The target was the thiamine biosynthesis protein ThiS from Pseudomonadota.

Target sequence: MISVNGKNLEPDNYALTAVMAVGGIDPGARGIAVALNDTVVPRGRWADTILSPGDRVEIVKVLQGG

Starting antibody Fv: VH: QVQLVQSGAEVKKPGSSVKVSCKASGGSLRRAAVSWVRQAPGQGLEWMGWIFPKFELINYAQKFQGRVIITADESSNTAYMELNSLKSEDTAVYYCAKGKDIDFSSGDTTGDGALEIWGQGTMVTVSS VL: DIVLTQTPLSLPVSLGDQASISCRSSQSLLDDDGNTYLHWYLQKPGQSPKLLIYKVSNRASGVPDRFSGSGSGTDFTLKISRVEAEDLGVYFCSQVSEDYPLTFGAGTKLELK

The two are predicted to dock like this:
């Protein structure tokens, strides 16, 4: 079980990008920022990030302004 | 509840730099976008850029790219805006303004760019 | 850049009048997520701007219900049902988008006749 934006989730696939997709967030979309256990996960690391039980994921849409 | 208090007015010569501080009380700057907006005398509002400290994100308006540096110090709960190579056209009141905190428990996770809390403004006068 | 055109630039009123301020954008402000990030601010004389309305029609905390916002696409309106003295000042619309810098309208000065 992991937490995504304060909601518990039991994912079938613990890859970060798969968890984002289940949450309705396209990993290819612009303006998305991710933190894992209060540490920023840069976009270049998303594809290589595997979550563990107990992890807390925070995902925000931030309008970039250009 | 949250309040932003900016540093005092400054008079600068052309070619110099200014660094304006924006200290928050009653809440943290960490979980919100903090924007800098300026207003030349008798003129409208001009957005300069923002920082979102929690996600280590910074964005500058193209016009100011290369001249502006926006930072935040979480230990002092203070944001800063530094503007370099000052010109007379940079004479303005400079505001910091904070967006809403991202509140994950409520499901409100989109920064909408609405500037809820404004500092009192800092007059920067650039004259020879 | 997205240009916001406010009309009128000056709006003389008597207290108790209804006031209506227009903001027109150079392109649609409808985001891919279905939201429209169009906001309104009031700057009273000698003060910092204050948020009035966010996302077209939502009143910010503490804003009286005589203020209302409406519109979609490129055309937006701020209405004040009965102007009070504390409402005088300059009103700005602003937009936020993914691809363009945050911009403001030039402002509408609400002032006594």
């Amino acid at each position: 079980m992991i937490s995504v934006n304060g909601k518990n989730l039991e994912p079938d696939n613990y890859a970060l990008t798969a968890v984002m997709a289940v949450g309705g967030i396209d990993p290819g979309a612009r303006g998305i920022a991710v933190a894992l256990n209060d540490t920023v996960v840069p976009r270049g690391r998303w594809a290589d990030t595997i979550l563990s039980p107990g992890d807390r994921v925070e995902i925000v849409k931030v309008l970039q302004g250009g | 509840q949250v309040q932003l208090v900016q540093s005092g007015a400054e008079v600068k010569k052309p070619g110099s730099s200014v660094k304006v501080s924006c200290k928050a009380s009653g809440g943290s700057l960490r979980r919100a976008a903090v924007s800098w907006v300026r207003q030349a005398p008798g003129q409208g509002l001009e957005w300069m850029g923002w920082i979102f400290p929690k996600f280590e994100l910074i964005n500058y308006a193209q016009k100011f790219q290369g001249r502006v540096i926006i930072t935040a110090d979480e230990s002092s709960n203070t944001a800063y805006m530094e503007l370099n190579s000052l010109k007379s056209e940079d004479t303005a009141v400079y505001y910091c303004a904070k967006g809403k905190d991202i509140d994950f428990s409520s499901g409100d996770t989109t920064g909408d760019g609405a500037l809820e809390i404004w500092g009192q403004g800092t007059m920067v006068t650039v004259s020879s | 850049d997205i240009v916001l055109t406010q009309t009128p630039l000056s709006l003389p009123v008597s207290l108790g009048d209804q006031a209506s301020i227009s903001c027109r954008s150079s392109q649609s402000l409808l985001d891919d997520d279905g939201n429209t990030y169009l906001h309104w601010y009031l700057q009273k004389p000698g003060q910092s701007p204050k948020l009035l309305i966010y996302k077209v029609s939502n009143r910010a905390s503490g804003v009286p219900d005589r203020f209302s916002g409406s519109g979609s696409g490129t055309d937006f309106t701020l209405k004040i049902s009965r102007v009070e003295a504390e409402d005088l000042g300059v009103y700005f619309c602003s937009q936020v988008s993914e691809d363009y810098p945050l911009t403001f309208g030039a402002g509408t000065k609400l002032e006594l006749k």

All structures and binding effects described here were computed, not measured.

The first design was H:F104Y/L:V96S/L:S97N/L:E98G (H: and L: mark the heavy and light chains, each numbered sequentially; unprefixed residues are the target's). In CDR-H3, H:F104 lay against N5, E58 and V60. In CDR-L3, L:V96 touched L63, L:S97 hydrogen-bonded to G65, and L:E98 met K61, L63 and G66. With these changes, the predicted complex was weaker. The tyrosine hydrogen-bonded to E58 but left V60, and the light-chain contacts largely vanished, probably outweighing the new bond.

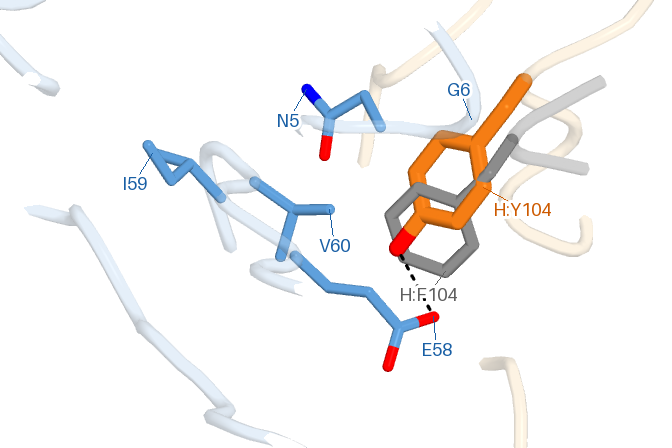
H:F104Y near N5, E58 and V60, with the old side chain gray, the new one orange and target residues blue. These views use one predicted model apiece and draw its polar contacts as dashes; only those that persist from model to model count as bonds in the text.

H:T110P/L:Y37E/L:L102V changed residues touching K61, L63 and, marginally, G65. This form was predicted to perform worse than the working design, still the starting antibody. The proline made a backbone hydrogen bond to K61, but H:T109 and H:G111 lost theirs, suggesting that the rigid ring had shifted CDR-H3.

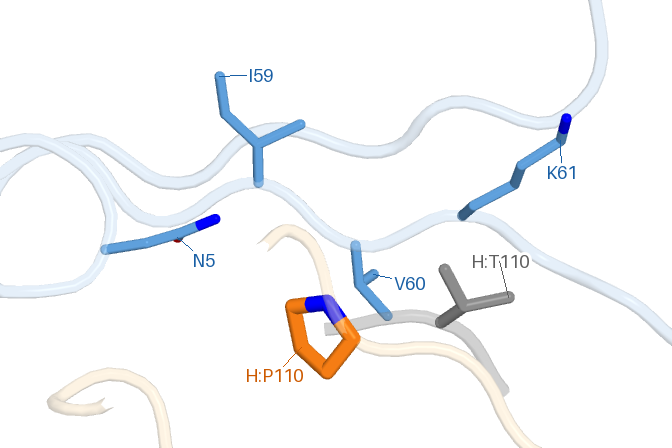
H:T110P beside I59, V60 and K61.

Next came H:F55G/H:F104W/H:T109P/L:Y100G. H:F55, in CDR-H2, covered A33, V34, A35 and V60; H:F104 and H:T109 shared N5 and V60; L:Y100 bonded to G66 through its backbone. Predicted affinity fell. The tryptophan spread over the patch that H:F55 had vacated, apparently an inadequate substitute, and salt bridges to D38 and K61 were lost elsewhere.

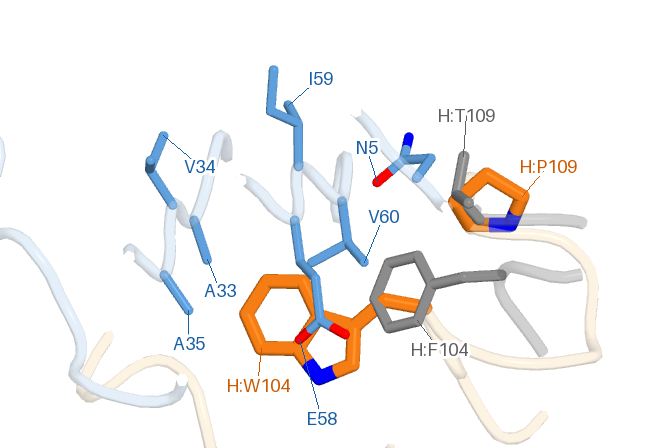
H:F104W and H:T109P near A33, V34, A35, E58 and V60.

H:F55K/H:I102V/H:T110V/L:E98Y altered the ring over A33–A35, CDR-H3 contacts with V60 and K61, and an acid paired with K61. Of the two, the working design was by far the better predicted binder. The variant could not be placed reliably, so contacts offered no explanation, although a charge on that hydrophobic patch was a plausible liability.

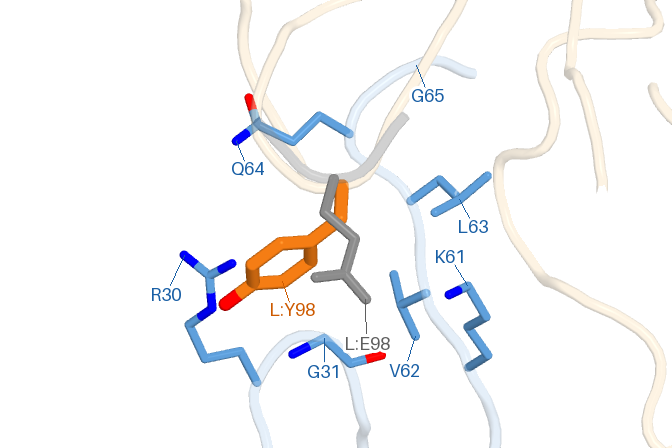
L:E98Y near R30, K61 and L63.

In H:G107F/H:T109Y/L:Y100S, the glycine had no lasting contact, the threonine touched N5, V60 and K61, and the tyrosine bonded to G66. Computed binding came out about equal, and the working design stayed. H:F107 reached K7 and H:Y109 reached I25, without net benefit. Serine kept the G66 bond, which needed only backbone.

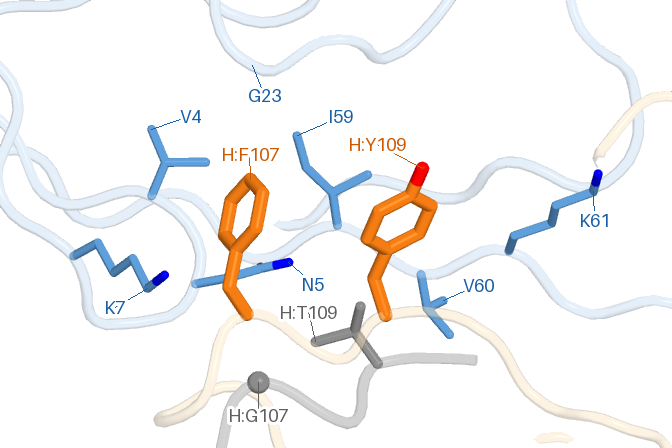
H:T109Y and H:G107F near N5, K7, V60 and K61.

H:F55Y/H:N59Y/H:G111P/L:E98G changed the ring over A33–A35, hydrogen-bonding partners of Q64 and K61, and an acid bridging to K61. The modelled complex was about as tight as before, and nothing was carried forward. H:Y55 preserved the hydrophobic contacts. Several polar interactions disappeared, perhaps offset by H:W47 and H:W50 settling against the target's terminal glycines.

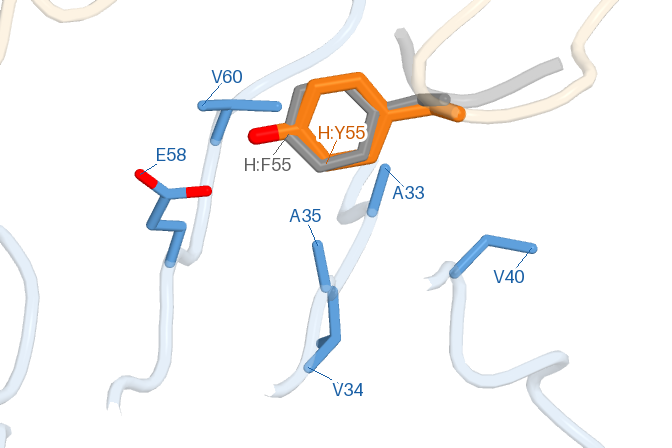
H:F55Y beside A33, V34, A35 and V60.

H:F55V/H:I102P/L:D31S replaced the same ring, a contact with V60, and a CDR-L1 salt bridge to K61. This form was predicted to perform worse than the working design. Valine reached only A33 and V60, serine left K61, and H:F104 lost E58 and V60. Reduced hydrophobic cover and lost charge pairing probably both mattered.

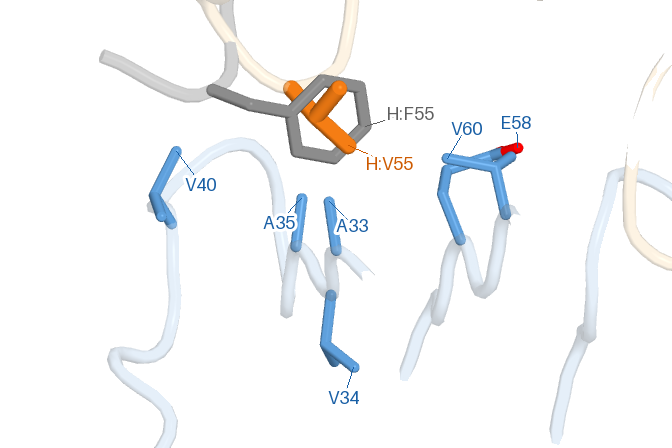
H:F55V beside A33, V34, A35 and V60.

Before H:K54L/H:G111L/L:S97T, the lysine formed salt bridges with D38 and E58, while the glycine and serine made backbone bonds to K61 and G65. Predicted affinity rose, and this became the working design. H:L111 kept its backbone bond and added contacts with V62 and G66, L:T97 bonded to Q64, and H:W47 and H:W50 closed on the terminal glycines. Better burial of the target's tail may have outweighed the lost salt bridges.

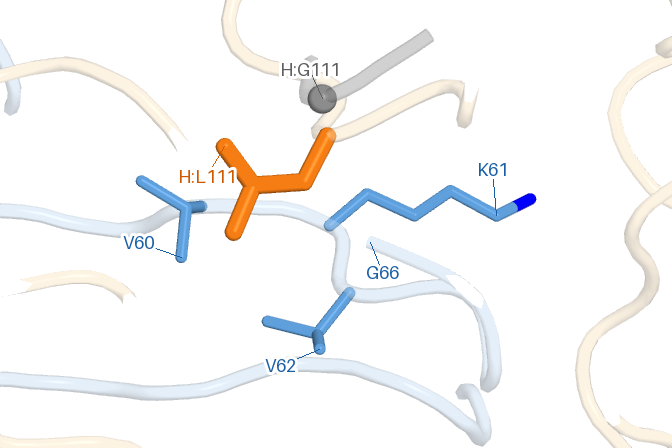
H:G111L beside V60, K61, V62 and G66.

H:F55L/H:T109I changed a ring now touching A33, A35, V40, E58 and V60, and a threonine hydrogen-bonded to I59 and K61. The working design was the better predicted binder of the two. Isoleucine gained I25 and V60, but leucine retained only E58, and H:F104 again lost V60. An aliphatic residue at H:55 seemed unable to replace the broad aromatic face.

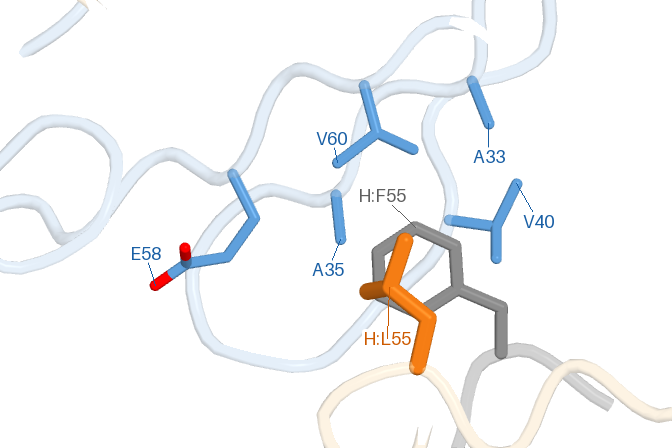
H:F55L near A33, A35, E58 and V60.

In H:T110E/H:D112W/L:P101H, the threonine had rested against K61 and L63, the aspartate had grazed L63 and G66, and the proline had grazed Q64. Computed binding came out far weaker. No dependable binding geometry emerged, leaving the cause unresolved, though larger side chains might have crowded the tail.

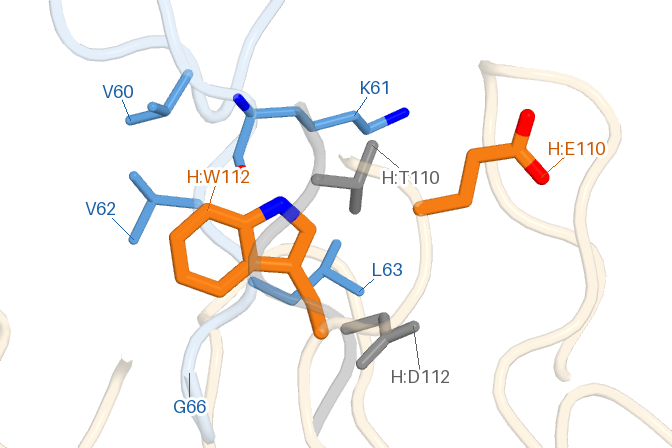
H:D112W and H:T110E, overlaid on the working design's pose, near K61, L63 and G66.

H:F55Y/L:D33Y changed the ring over A33, A35 and V60, and a CDR-L1 acid paired with K61. The predicted complex was tighter, making this the working design. H:Y55 covered A33–A35 and V60 and hydrogen-bonded to the E58 backbone, while H:R30 and H:R31 engaged D38. L:Y33 made no lasting contact, so H:Y55 was the likelier contributor, although it had lacked that hydrogen bond in the earlier, neutral combination.

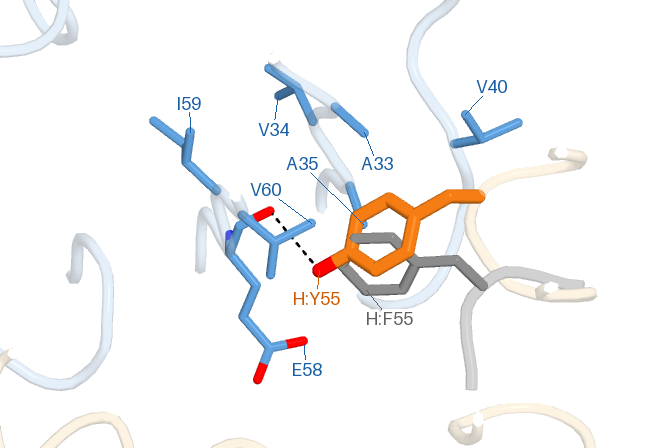
H:F55Y beside A33, A35, E58 and V60.

H:L54F/H:T109W/L:L102N changed a leucine against A35 and D38, a threonine backbone-bonded to K61, and a leucine skimming G65. This form was predicted to perform worse than the working design. The tryptophan spread across I25, I32 and I59–K61, and phenylalanine added E58, while H:R30 lost its bond to D38. The contacts did not clearly explain the decline.

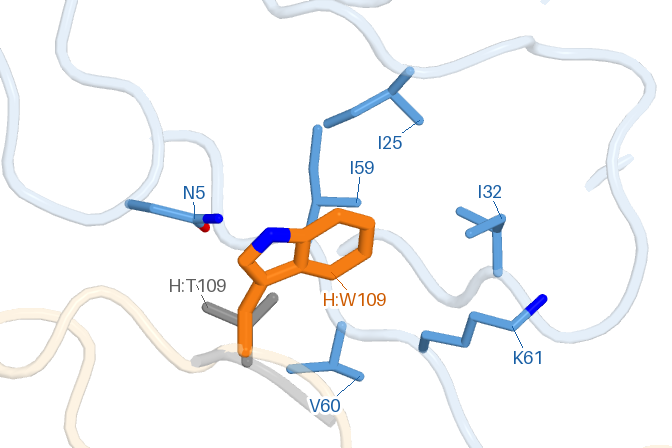
H:T109W among I25, I32, I59, V60 and K61.

In H:L57I/H:T109W/L:Y33D/L:Y100S, the CDR-H2 leucine had touched V62, the threonine had bonded to K61, L:Y33 had been free, and L:Y100 had brushed Q64 and G65. Predicted affinity rose, and the changes were kept. Isoleucine held V62, tryptophan made the same contacts as in the previous design, and L:D33 and L:D31 regained salt bridges to K61. The tryptophan's value thus appeared to depend on its companions, plausibly the restored charge pairing.

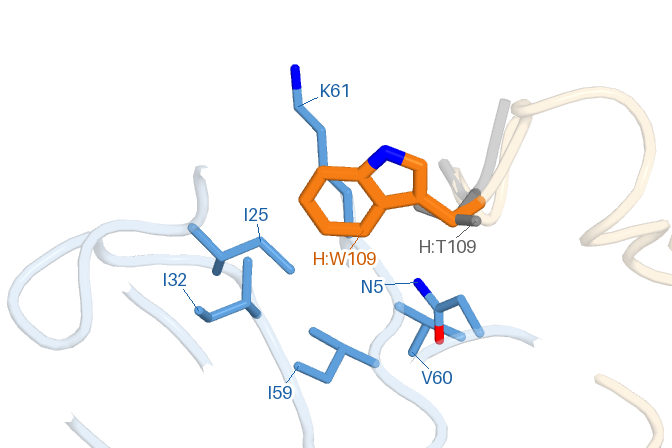
H:T109W among I25, I32, I59, V60 and K61.

H:R31K/L:P101N changed a CDR-H1 arginine bridging D38 and E58, and a proline at the edge of Q64 and G65. The working design was much the better predicted binder. Asparagine hydrogen-bonded to Q64, but lysine held neither acid, perhaps lacking arginine's reach and broad charged group. Both designs replacing L:P101 fared very poorly, however, so lost loop rigidity could also have contributed.

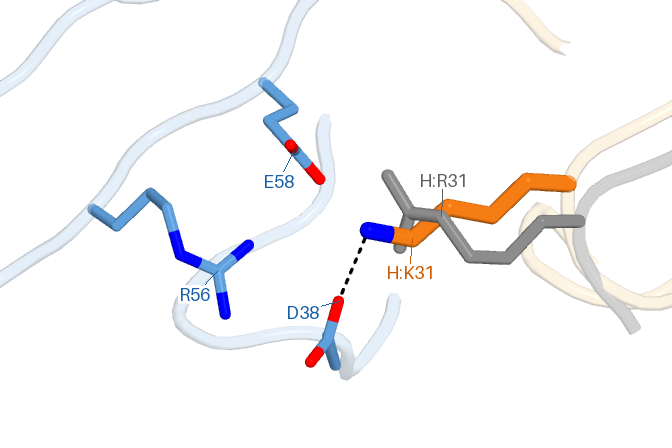
H:R31K near D38, R56 and E58.

In H:A33P/H:P53L/H:W109Y/H:E116G, only the tryptophan had steadily touched the target, at I25, I32 and I59–K61. Computed binding came out stronger, and the changes were kept. Tyrosine retained I59–K61, H:F104 gained I59, and L:D33 lost its salt bridge. The other new residues made little or no contact, so the gain may have reflected loop shape, which contacts alone could not establish.

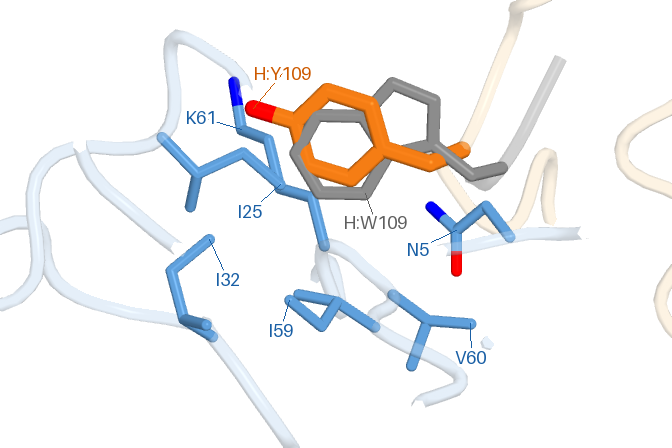
H:W109Y near I25, I32, I59, V60 and K61.

This design was the best overall, predicted to bind far better than the start, with a confidently modelled interface. It carried H:A33P/H:P53L/H:K54L/H:F55Y/H:L57I/H:T109Y/H:G111L/H:E116G/L:S97T/L:Y100S.

Final sequence: VH: QVQLVQSGAEVKKPGSSVKVSCKASGGSLRRAPVSWVRQAPGQGLEWMGWIFLLYEIINYAQKFQGRVIITADESSNTAYMELNSLKSEDTAVYYCAKGKDIDFSSGDYTLDGALGIWGQGTMVTVSS VL: DIVLTQTPLSLPVSLGDQASISCRSSQSLLDDDGNTYLHWYLQKPGQSPKLLIYKVSNRASGVPDRFSGSGSGTDFTLKISRVEAEDLGVYFCSQVTEDSPLTFGAGTKLELK

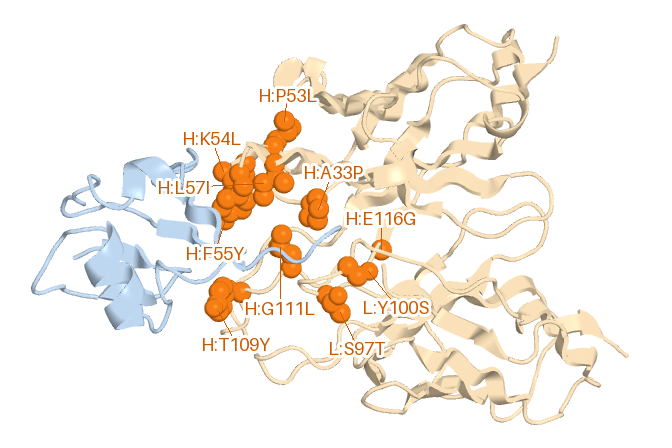
The whole final complex, with the target pale blue, the binder pale orange and side chains differing from the start as orange spheres.

Since changes always came in groups, the lessons for single positions remained inferences. The predictions favored a binder that covered the target's hydrophobic strands and enclosed its tail. That meant an aromatic ring at H:55, preferably tyrosine, over A33–A35 and V60, with H:F104 and an aromatic H:109 along I59 and V60. Backbone bonds from H:109 and H:111 held K61, while H:L111, H:I57, H:W50 and H:W47 lined V62, G65 and G66, and L:Y37 and L:V96 met L63. Around this core, the predictions favored arginine at H:31 for D38 and E58, and light-chain acids facing K61 and R30, though not every salt bridge was needed. They disfavored combinations that put glycine, an aliphatic residue or lysine at H:55, or that replaced H:R31, H:F104, H:T110 or L:P101.